Mutations in a minibinder against an FCB group acyl-CoA thioesterase

Target, an acyl-CoA thioesterase or one domain of it: MLMPKDTNGHGTIFGGVILSHLDIAGAVEARKHTTHRVVTVAIDKVEFIAPVEVGDLVSYYTKTERVGNSSVTVAIDVEAERADGTGTARVTLARAVYVAVDSRGNSVSL

Starting binder, 74 residues: RNLQVIFKPLDGRQLVIVLDFETGIIRAFDLKGKSEYSDKLIEEIIEFLEKKFNLKNVSYEKEGKELVFRPVKK

In silico complex, binder last:
């Protein structure tokens, strides 16, 4: 969902853009479990199954998988809805771990 | 469980729109933390929500830097 610099040269969105957005989506889910800031400590292997094209509506479905003492594990399912209405593609399925931290960056109980 | 999308209104901002499936509450916030929302921008968001989620009679209020949308049941 960035404006690409060269819409004529390519039709796909860089995987790094999608990765940054899925990380944000996971953090939003994780913050349902704490009033503290969360930091990302791990994102499981991300395999891009389908490309994301310019104009797609990208949806991030997040589900809490595990709640630890100071951590939340989130499953993130990423879909792209084609702008031309031809359908929806699974982009990736990821798992991320977020840890609650205090103002000094030390882990705290959720 | 949440559904999140990055919405790009005409003014070039990037908004994160979050639907909480447990509550049905929808929140919108600016990816870069801007807290101001014009009436025109709010209408763009409502039109998107109505089309994407087939909602009716969406009310909203501002909570801090977020817009909170609560669909009226029926």
């Amino acid at each position: 969902m960035l404006m690409p610099k060269d819409t004529n040269g390519h039709g796909t969105i860089f995987g790094g853009v999608i990765l940054s957005h899925l990380d944000i989506a996971g953090a939003v889910e994780a913050r349902k479990h704490t009033t503290h800031r969360v930091v990302t400590v791990a994102i499981d292997k991300v395999e891009f199954i389908a490309p994301v094209e310019v104009g797609d509506l990208v949806s991030y479905y997040t589900k809490t998988e595990r709640v630890g003492n100071s951590s939340v594990t989130v499953a993130i399912d990423v879909e792209a809805e084609r702008a031309d209405g031809t359908g929806t593609a699974r982009v990736t399925l990821a798992r991320a771990v977020y840890v609650a931290v205090d103002s000094r960056g030390n882990s705290v109980s959720l | 469980r949440n559904l999140q999308v990055i919405f790009k209104p005409l003014d070039g901002r990037q908004l994160v729109i979050v639907l909480d499936f447990e509550t049905g509450i929808i929140r919108a916030f600016d990816l870069k933390g801007k807290s101001e929302y014009s009436d025109k921008l709010i209408e763009e968001i409502i039109e998107f929500l109505e089309k994407k989620f087939n909602l009716k009679n969406v009310s909203y209020e501002k909570e801090g830097k977020e817009l909170v949308f609560r669909p009226v049941k029926k």

The site comprised a helical stretch of the target (His21, Ile24, Ala25, Val28, Glu29, Lys32), a strand from Leu57 to Lys63, the acidic strand residues Asp77, Glu79 and Glu81, and the loop residues Met1 and Met3. All structures and binding effects described here were computed, not measured.

In the starting design, the binder's first strand paired with the target's strand through backbone hydrogen bonds, Asn2 to target Thr62 and Gln4 to target Tyr60. Its side chains alternated, with Asn2, Gln4 and Ile6 facing the target helix and Leu3 and Val5 lying against the target strand. Each variant was built on and compared with the best design so far, called the reference. Mutated residues were always the binder's.

(1) Asn2 to Ile with Lys8 to Arg: predicted binding deteriorated relative to the reference. Asn2 had hydrogen-bonded to target Glu29. The nonpolar Ile2 lost that interaction and rested against target Lys32, although it still paired with target Thr62. Arg8 exchanged packing on target Met1 for a salt bridge to target Asp6, and binder Phe21 lost its packing against target Tyr61. The missing Glu29 bonds may have outweighed the gains, but neither mutation was tested alone.

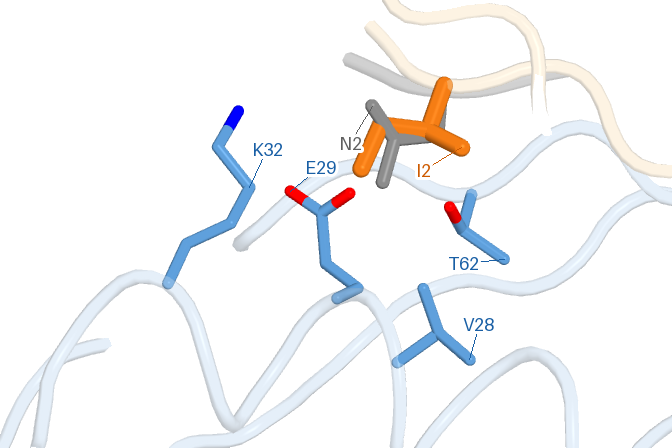
Asn2 to Ile, with the old side chain in gray, the new one in orange and target Val28, Glu29, Lys32 and Thr62 in blue. In every panel, a dashed line is a polar contact in that particular model; a bond that most other predictions lack is treated as absent in the text.

(2) The variant carrying Leu3 to Ser and Val18 to Met had a far lower predicted affinity than the reference. Leu3 had lain against target Ser59 and Tyr61, and Val18 against target Val28. No reliable complex was obtained, so the new contacts were unknown. Serine may have offered too little nonpolar surface, or the longer methionine may have fitted poorly.

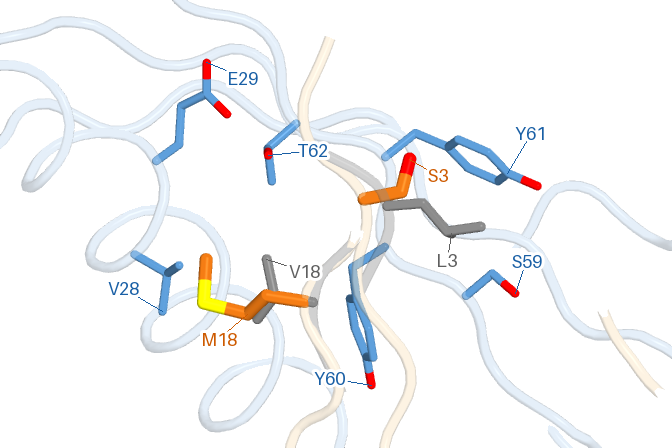
Leu3 to Ser and Val18 to Met, overlaid on the earlier design's pose, with target Val28, Glu29 and Ser59 to Thr62.

(3) When Val18 was changed to His, modelled affinity fell steeply. The binder could no longer be placed with confidence. Because this mutation stood alone, it suggested that the nonpolar contact with target Val28 suited a compact aliphatic side chain much better than a larger, polar ring.

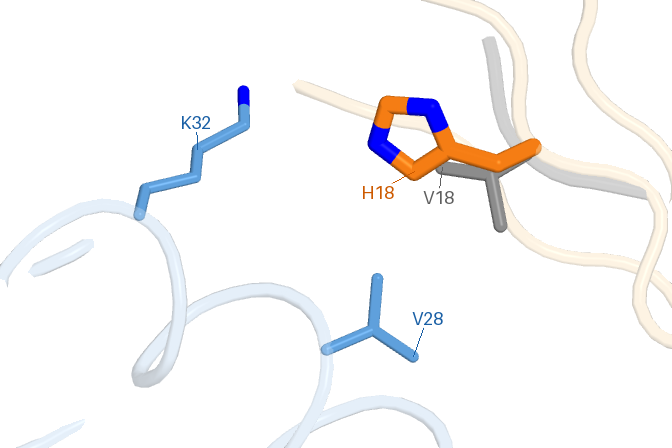
Val18 to His beside target Val28 and Lys32.

(4) The form with Gln4 to Glu and Phe21 to Ile was predicted to grip the target more tightly, and became the reference. Glu4 kept the hydrogen bond to the backbone of target Ala25 and the pairing with target Tyr60, while its packing moved from target Ala25 and Val28 to Ile24 and Ala25. Ile21 only grazed target Tyr61, where Phe21 had packed, and binder Asn2 gained a backbone hydrogen bond to target Thr62. Better seating of the strand was a possible explanation, though neither mutation could be credited separately.

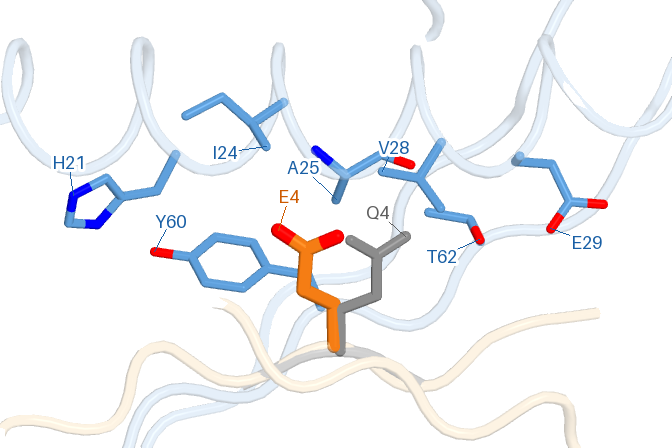
Gln4 to Glu among target residues including Ile24, Ala25, Val28 and Tyr60.

(5) The variant combining Asn2 to Asp and Asn57 to Asp performed far worse than the reference in the predictions. Asn2 had hydrogen-bonded to target Glu29, Lys32 and Thr62, whereas Asn57 sat in a loop without lasting target contact. The variant gave no dependable pose. A negative charge next to target Glu29 seemed the likelier cause, but an effect of Asp57 could not be excluded.

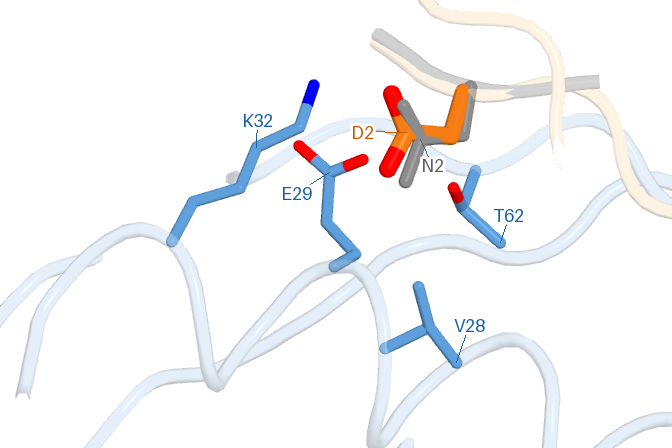
Asn2 to Asp, superimposed on the earlier design's pose, with target Val28, Glu29, Lys32 and Thr62.

(6) For Val5 to Thr with Gln14 to Phe, the computed change in binding was a large decrease. Val5 had packed against target Leu57 and Ser59, while Gln14, on the second strand, had only brushed target His21. The new arrangement was uncertain. Threonine replaces a methyl group of valine with a hydroxyl, which may have been costly to bury, although the bulky Phe14 could also have interfered.

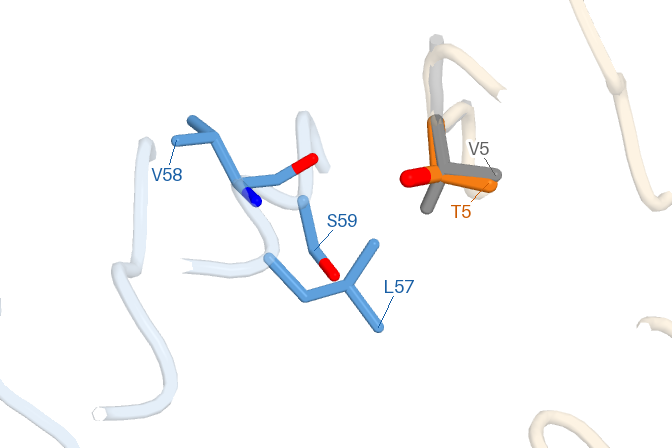
Val5 to Thr, placed on the earlier design's pose, with target Leu57, Val58 and Ser59.

(7) Phe29 to Trp: predicted binding improved over the reference, and the mutation was carried forward. In the reference, Phe29 on the third strand had scarcely reached target Val28. The larger indole packed against it, plausibly filling space over this nonpolar part of the helix. Binder Glu4 also gained packing on target Tyr60, and binder Glu22 formed a salt bridge with target Lys32.

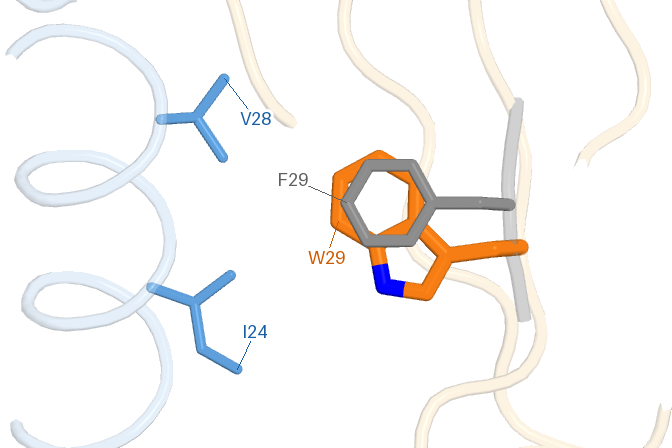
Phe29 to Trp beside target Ile24 and Val28.

(8) With Ile6 to Glu and Lys52 to Glu, the expected affinity was far lower than that of the reference. Ile6 had rested on target His21, and Lys52, in the binder's helix, had packed against target Leu57 and formed a salt bridge with target Glu81. No trustworthy pose emerged. Reversing the charge at position 52 probably turned attraction into repulsion, and Glu6 put a charge where a nonpolar side chain had packed. Either could have accounted for the loss.

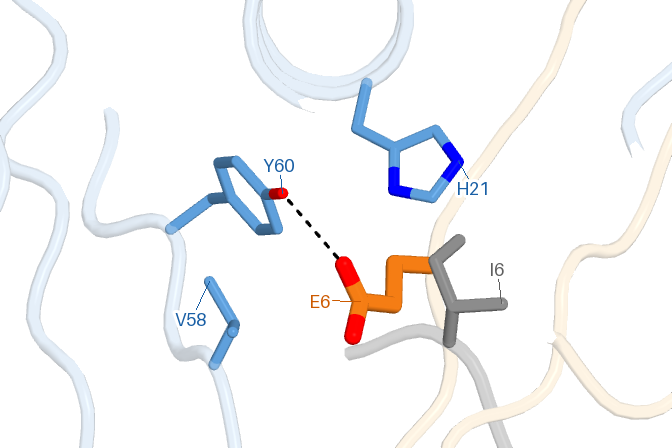
Ile6 to Glu with target His21, Val58 and Tyr60.

(9) When Pro9 was changed to Glu, predicted affinity climbed sharply, and this variant became the reference. Pro9 had made no stable target contact, whereas Glu9 packed against target Met3, and the pose shifted. Binder Arg1 left target Lys32 and Lys63 to lie on target Tyr61 and form salt bridges with target Asp77 and Glu79. Binder Asn2 lost its backbone hydrogen bond to target Glu29.

The first strand now sat in a different register. Leu3 and Val5 faced the target helix, Val5 took over the pairing with target Tyr60, and Glu4 hydrogen-bonded to target Ser59 and Tyr61. Proline restricts the backbone and lacks an amide hydrogen, so its removal may have allowed this arrangement, with the long glutamate side chain perhaps helping to hold it.

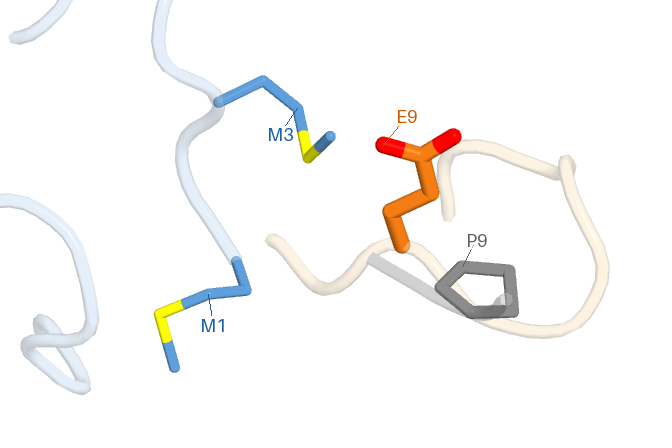
Pro9 to Glu beside target Met1 and Met3.

(10) The form with Val5 to Ile and Glu9 to Thr was modelled as gripping far less tightly than the reference. Val5 had packed on target Ala25 and paired with target Tyr60, but Ile5 merely skimmed target Leu57, Val58 and Ser59. Thr9 lost the contact with target Met3. The pose shifted, and binder Arg1 gave up its salt bridges and returned to target Lys32 and Lys63. Isoleucine may have been too large beside Ala25, or threonine too short to reach Met3.

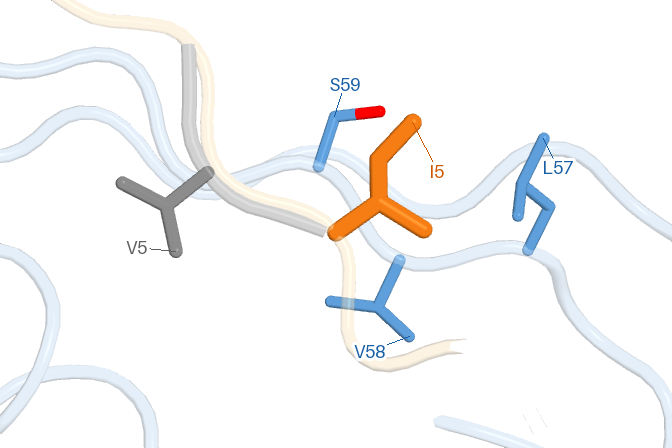
Val5 to Ile, with the old binder overlaid on the new pose, near target Leu57, Val58 and Ser59.

(11) The Ile6 to Val variant performed on par with the reference in the predictions and was not kept. Ile6 had only lightly touched target Leu57, Val58 and Ser59. Val6 packed against Leu57 and Ser59, and binder Lys52 gained a hydrogen bond to that serine. The added contacts brought no evident benefit, and either branched nonpolar residue appeared adequate.

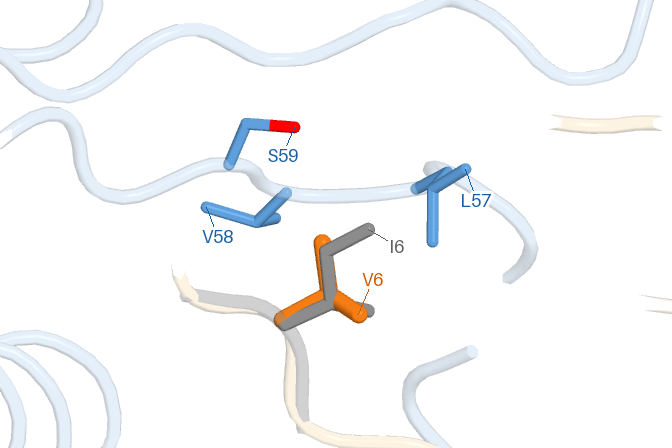
Ile6 to Val beside target Leu57, Val58 and Ser59.

(12) For Glu4 to Leu with Glu9 to Asp, the computed change in binding was a decrease. Glu4 had hydrogen-bonded to target Ser59 and Tyr61. In a shifted pose, Leu4 instead packed against target Ile24, Ala25 and Tyr60 and paired with the Tyr60 backbone. Asp9 made no steady contact, and binder Arg1 again lost its salt bridges. Leucine may have favored the earlier register by seeking the nonpolar helix face, or the shorter aspartate may have failed to hold target Met3.

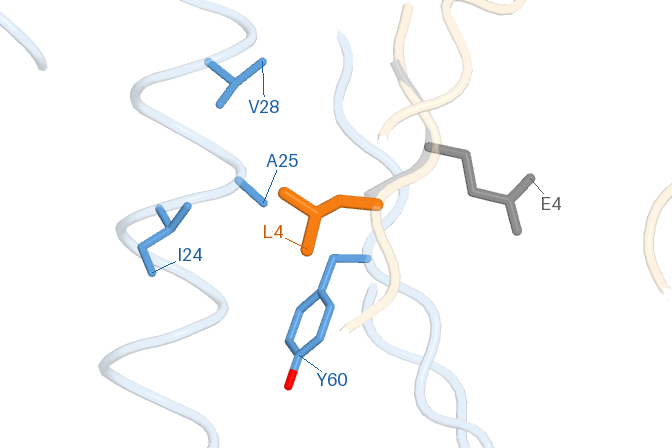
Glu4 to Leu, with the old binder superimposed on the new pose, near target Ile24, Ala25, Val28 and Tyr60.

(13) Lys52 to Arg: predicted binding held steady, and the reference was unchanged. Arg52 preserved both the packing on target Leu57 and the salt bridge with target Glu81. It added a hydrogen bond to target Ser59, while binder Ile6 settled against Leu57. A long, positively charged side chain seemed to be what mattered, and both residues supplied one.

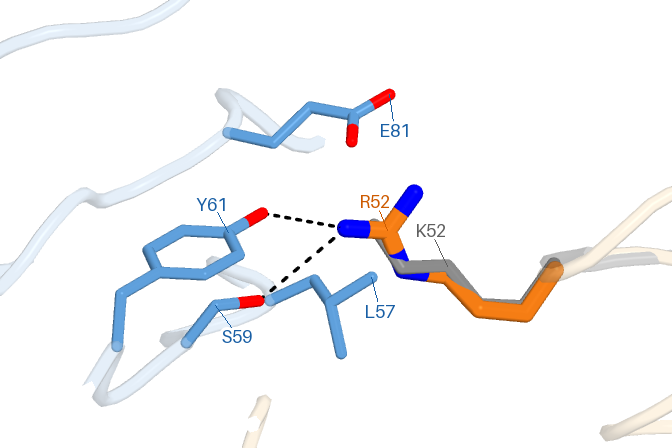
Lys52 to Arg with target Leu57, Ser59, Tyr61 and Glu81.

(14) The Glu50 to Ile variant had about the same modelled affinity as the reference and was not retained. Neither residue at this helix position made a persistent contact with the target, which probably explained why exchanging a charge for a nonpolar group mattered so little.

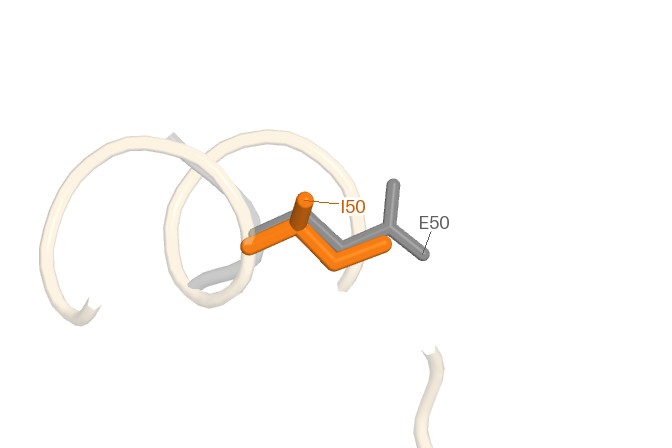
Glu50 to Ile, with no target residue near enough to be drawn.

(15) When Val5 was changed to Ala and Asp20 to Asn, predicted affinity dropped far below that of the reference. Ala5 kept the backbone pairing with target Tyr60 but no longer packed on target Ala25. The neutral Asn20, on the second strand, lost the salt bridge to target Lys32. Each mutation thus removed a side-chain interaction, and their shares of the loss could not be separated.

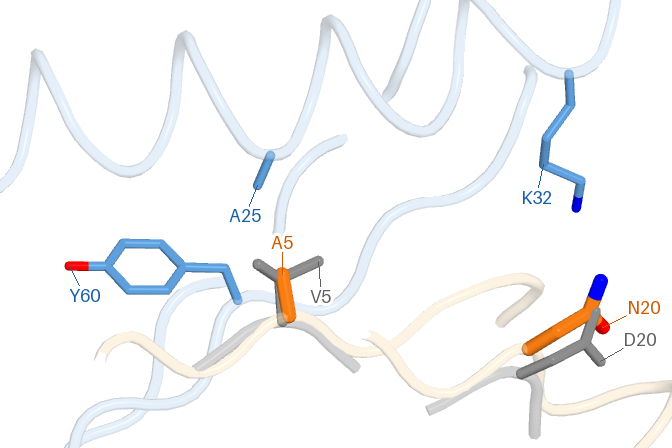
Val5 to Ala and Asp20 to Asn with target Ala25, Lys32 and Tyr60.

(16) The Lys8 to Val form was expected to grip the target about as tightly as the reference, which stayed in place. Both side chains made only glancing contact with target Met1. In this pose, neither the length nor the charge of lysine appeared to contribute much.

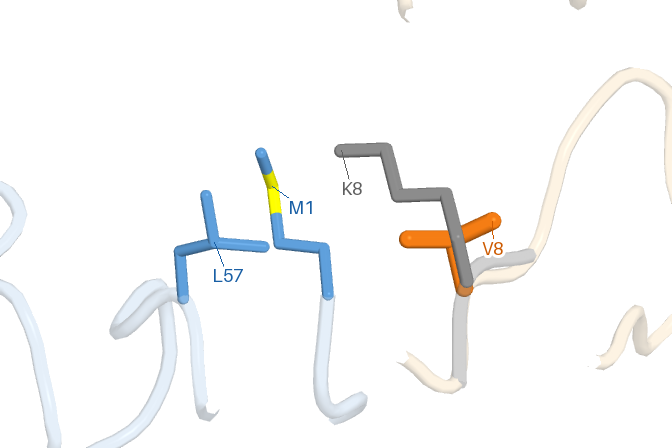
Lys8 to Val near target Met1 and Leu57.

(17) The Leu3 to Tyr variant was computed to perform about as well as the reference and was not adopted. Like leucine, Tyr3 lay against target Val28, Glu29 and Lys32 and paired with the backbone of target Thr62. The position apparently had room for an aromatic ring but gained nothing from it.

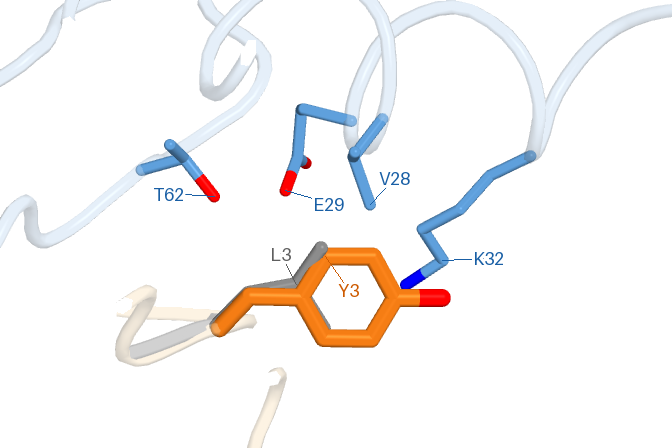
Leu3 to Tyr with target Val28, Glu29, Lys32 and Thr62.

The best design overall was variant 9, which carried Gln4 to Glu, Pro9 to Glu, Phe21 to Ile and Phe29 to Trp. It was predicted to bind far better than the starting design, and its interface was modelled with confidence.

Final sequence: RNLEVIFKELDGRQLVIVLDIETGIIRAWDLKGKSEYSDKLIEEIIEFLEKKFNLKNVSYEKEGKELVFRPVKK

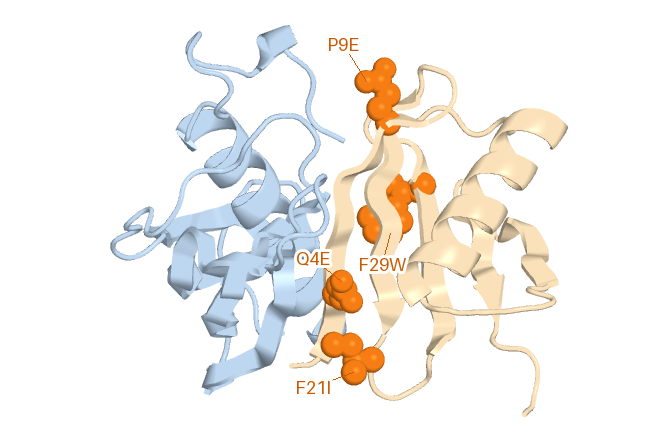
The whole final complex, with the target in pale blue, the binder in pale orange and the side chains that differ from the start as orange spheres.

The predictions favored a binder strand paired with the backbone of target Tyr60 and Thr62 and held at both ends, by Arg1 against target Asp77 and Glu79 and by Glu9 against target Met3. Between these, the favored design used Asn2 to hydrogen-bond to target Glu29, Leu or Tyr at position 3 to lie on the helix, and Glu4 to hydrogen-bond to target Ser59 and Tyr61. Val5 fitted against target Ala25, while Phe7, which was never varied, packed on target His21, Ile24 and Tyr60.

Beyond that strand, the predictions favored covering target Val28 with a compact Val18 and a large Trp29, and covering target Leu57 with Phe48 and a long side chain at position 52. Charges were complementary, with Asp20 opposite target Lys32 and Lys or Arg at position 52 opposite target Glu81. Binder positions 6, 8 and 50 tolerated the nonpolar replacements tried.

The clearest residues to avoid in the binder were proline at position 9 and histidine at position 18. Less certainly, because the mutations came in pairs, the predictions disfavored acidic residues facing target Glu29 or Glu81, polar replacements at positions 3, 5 and 6, resizing Val5, shortening Glu9, and removing the polar interactions of Asn2, Glu4 or Asp20.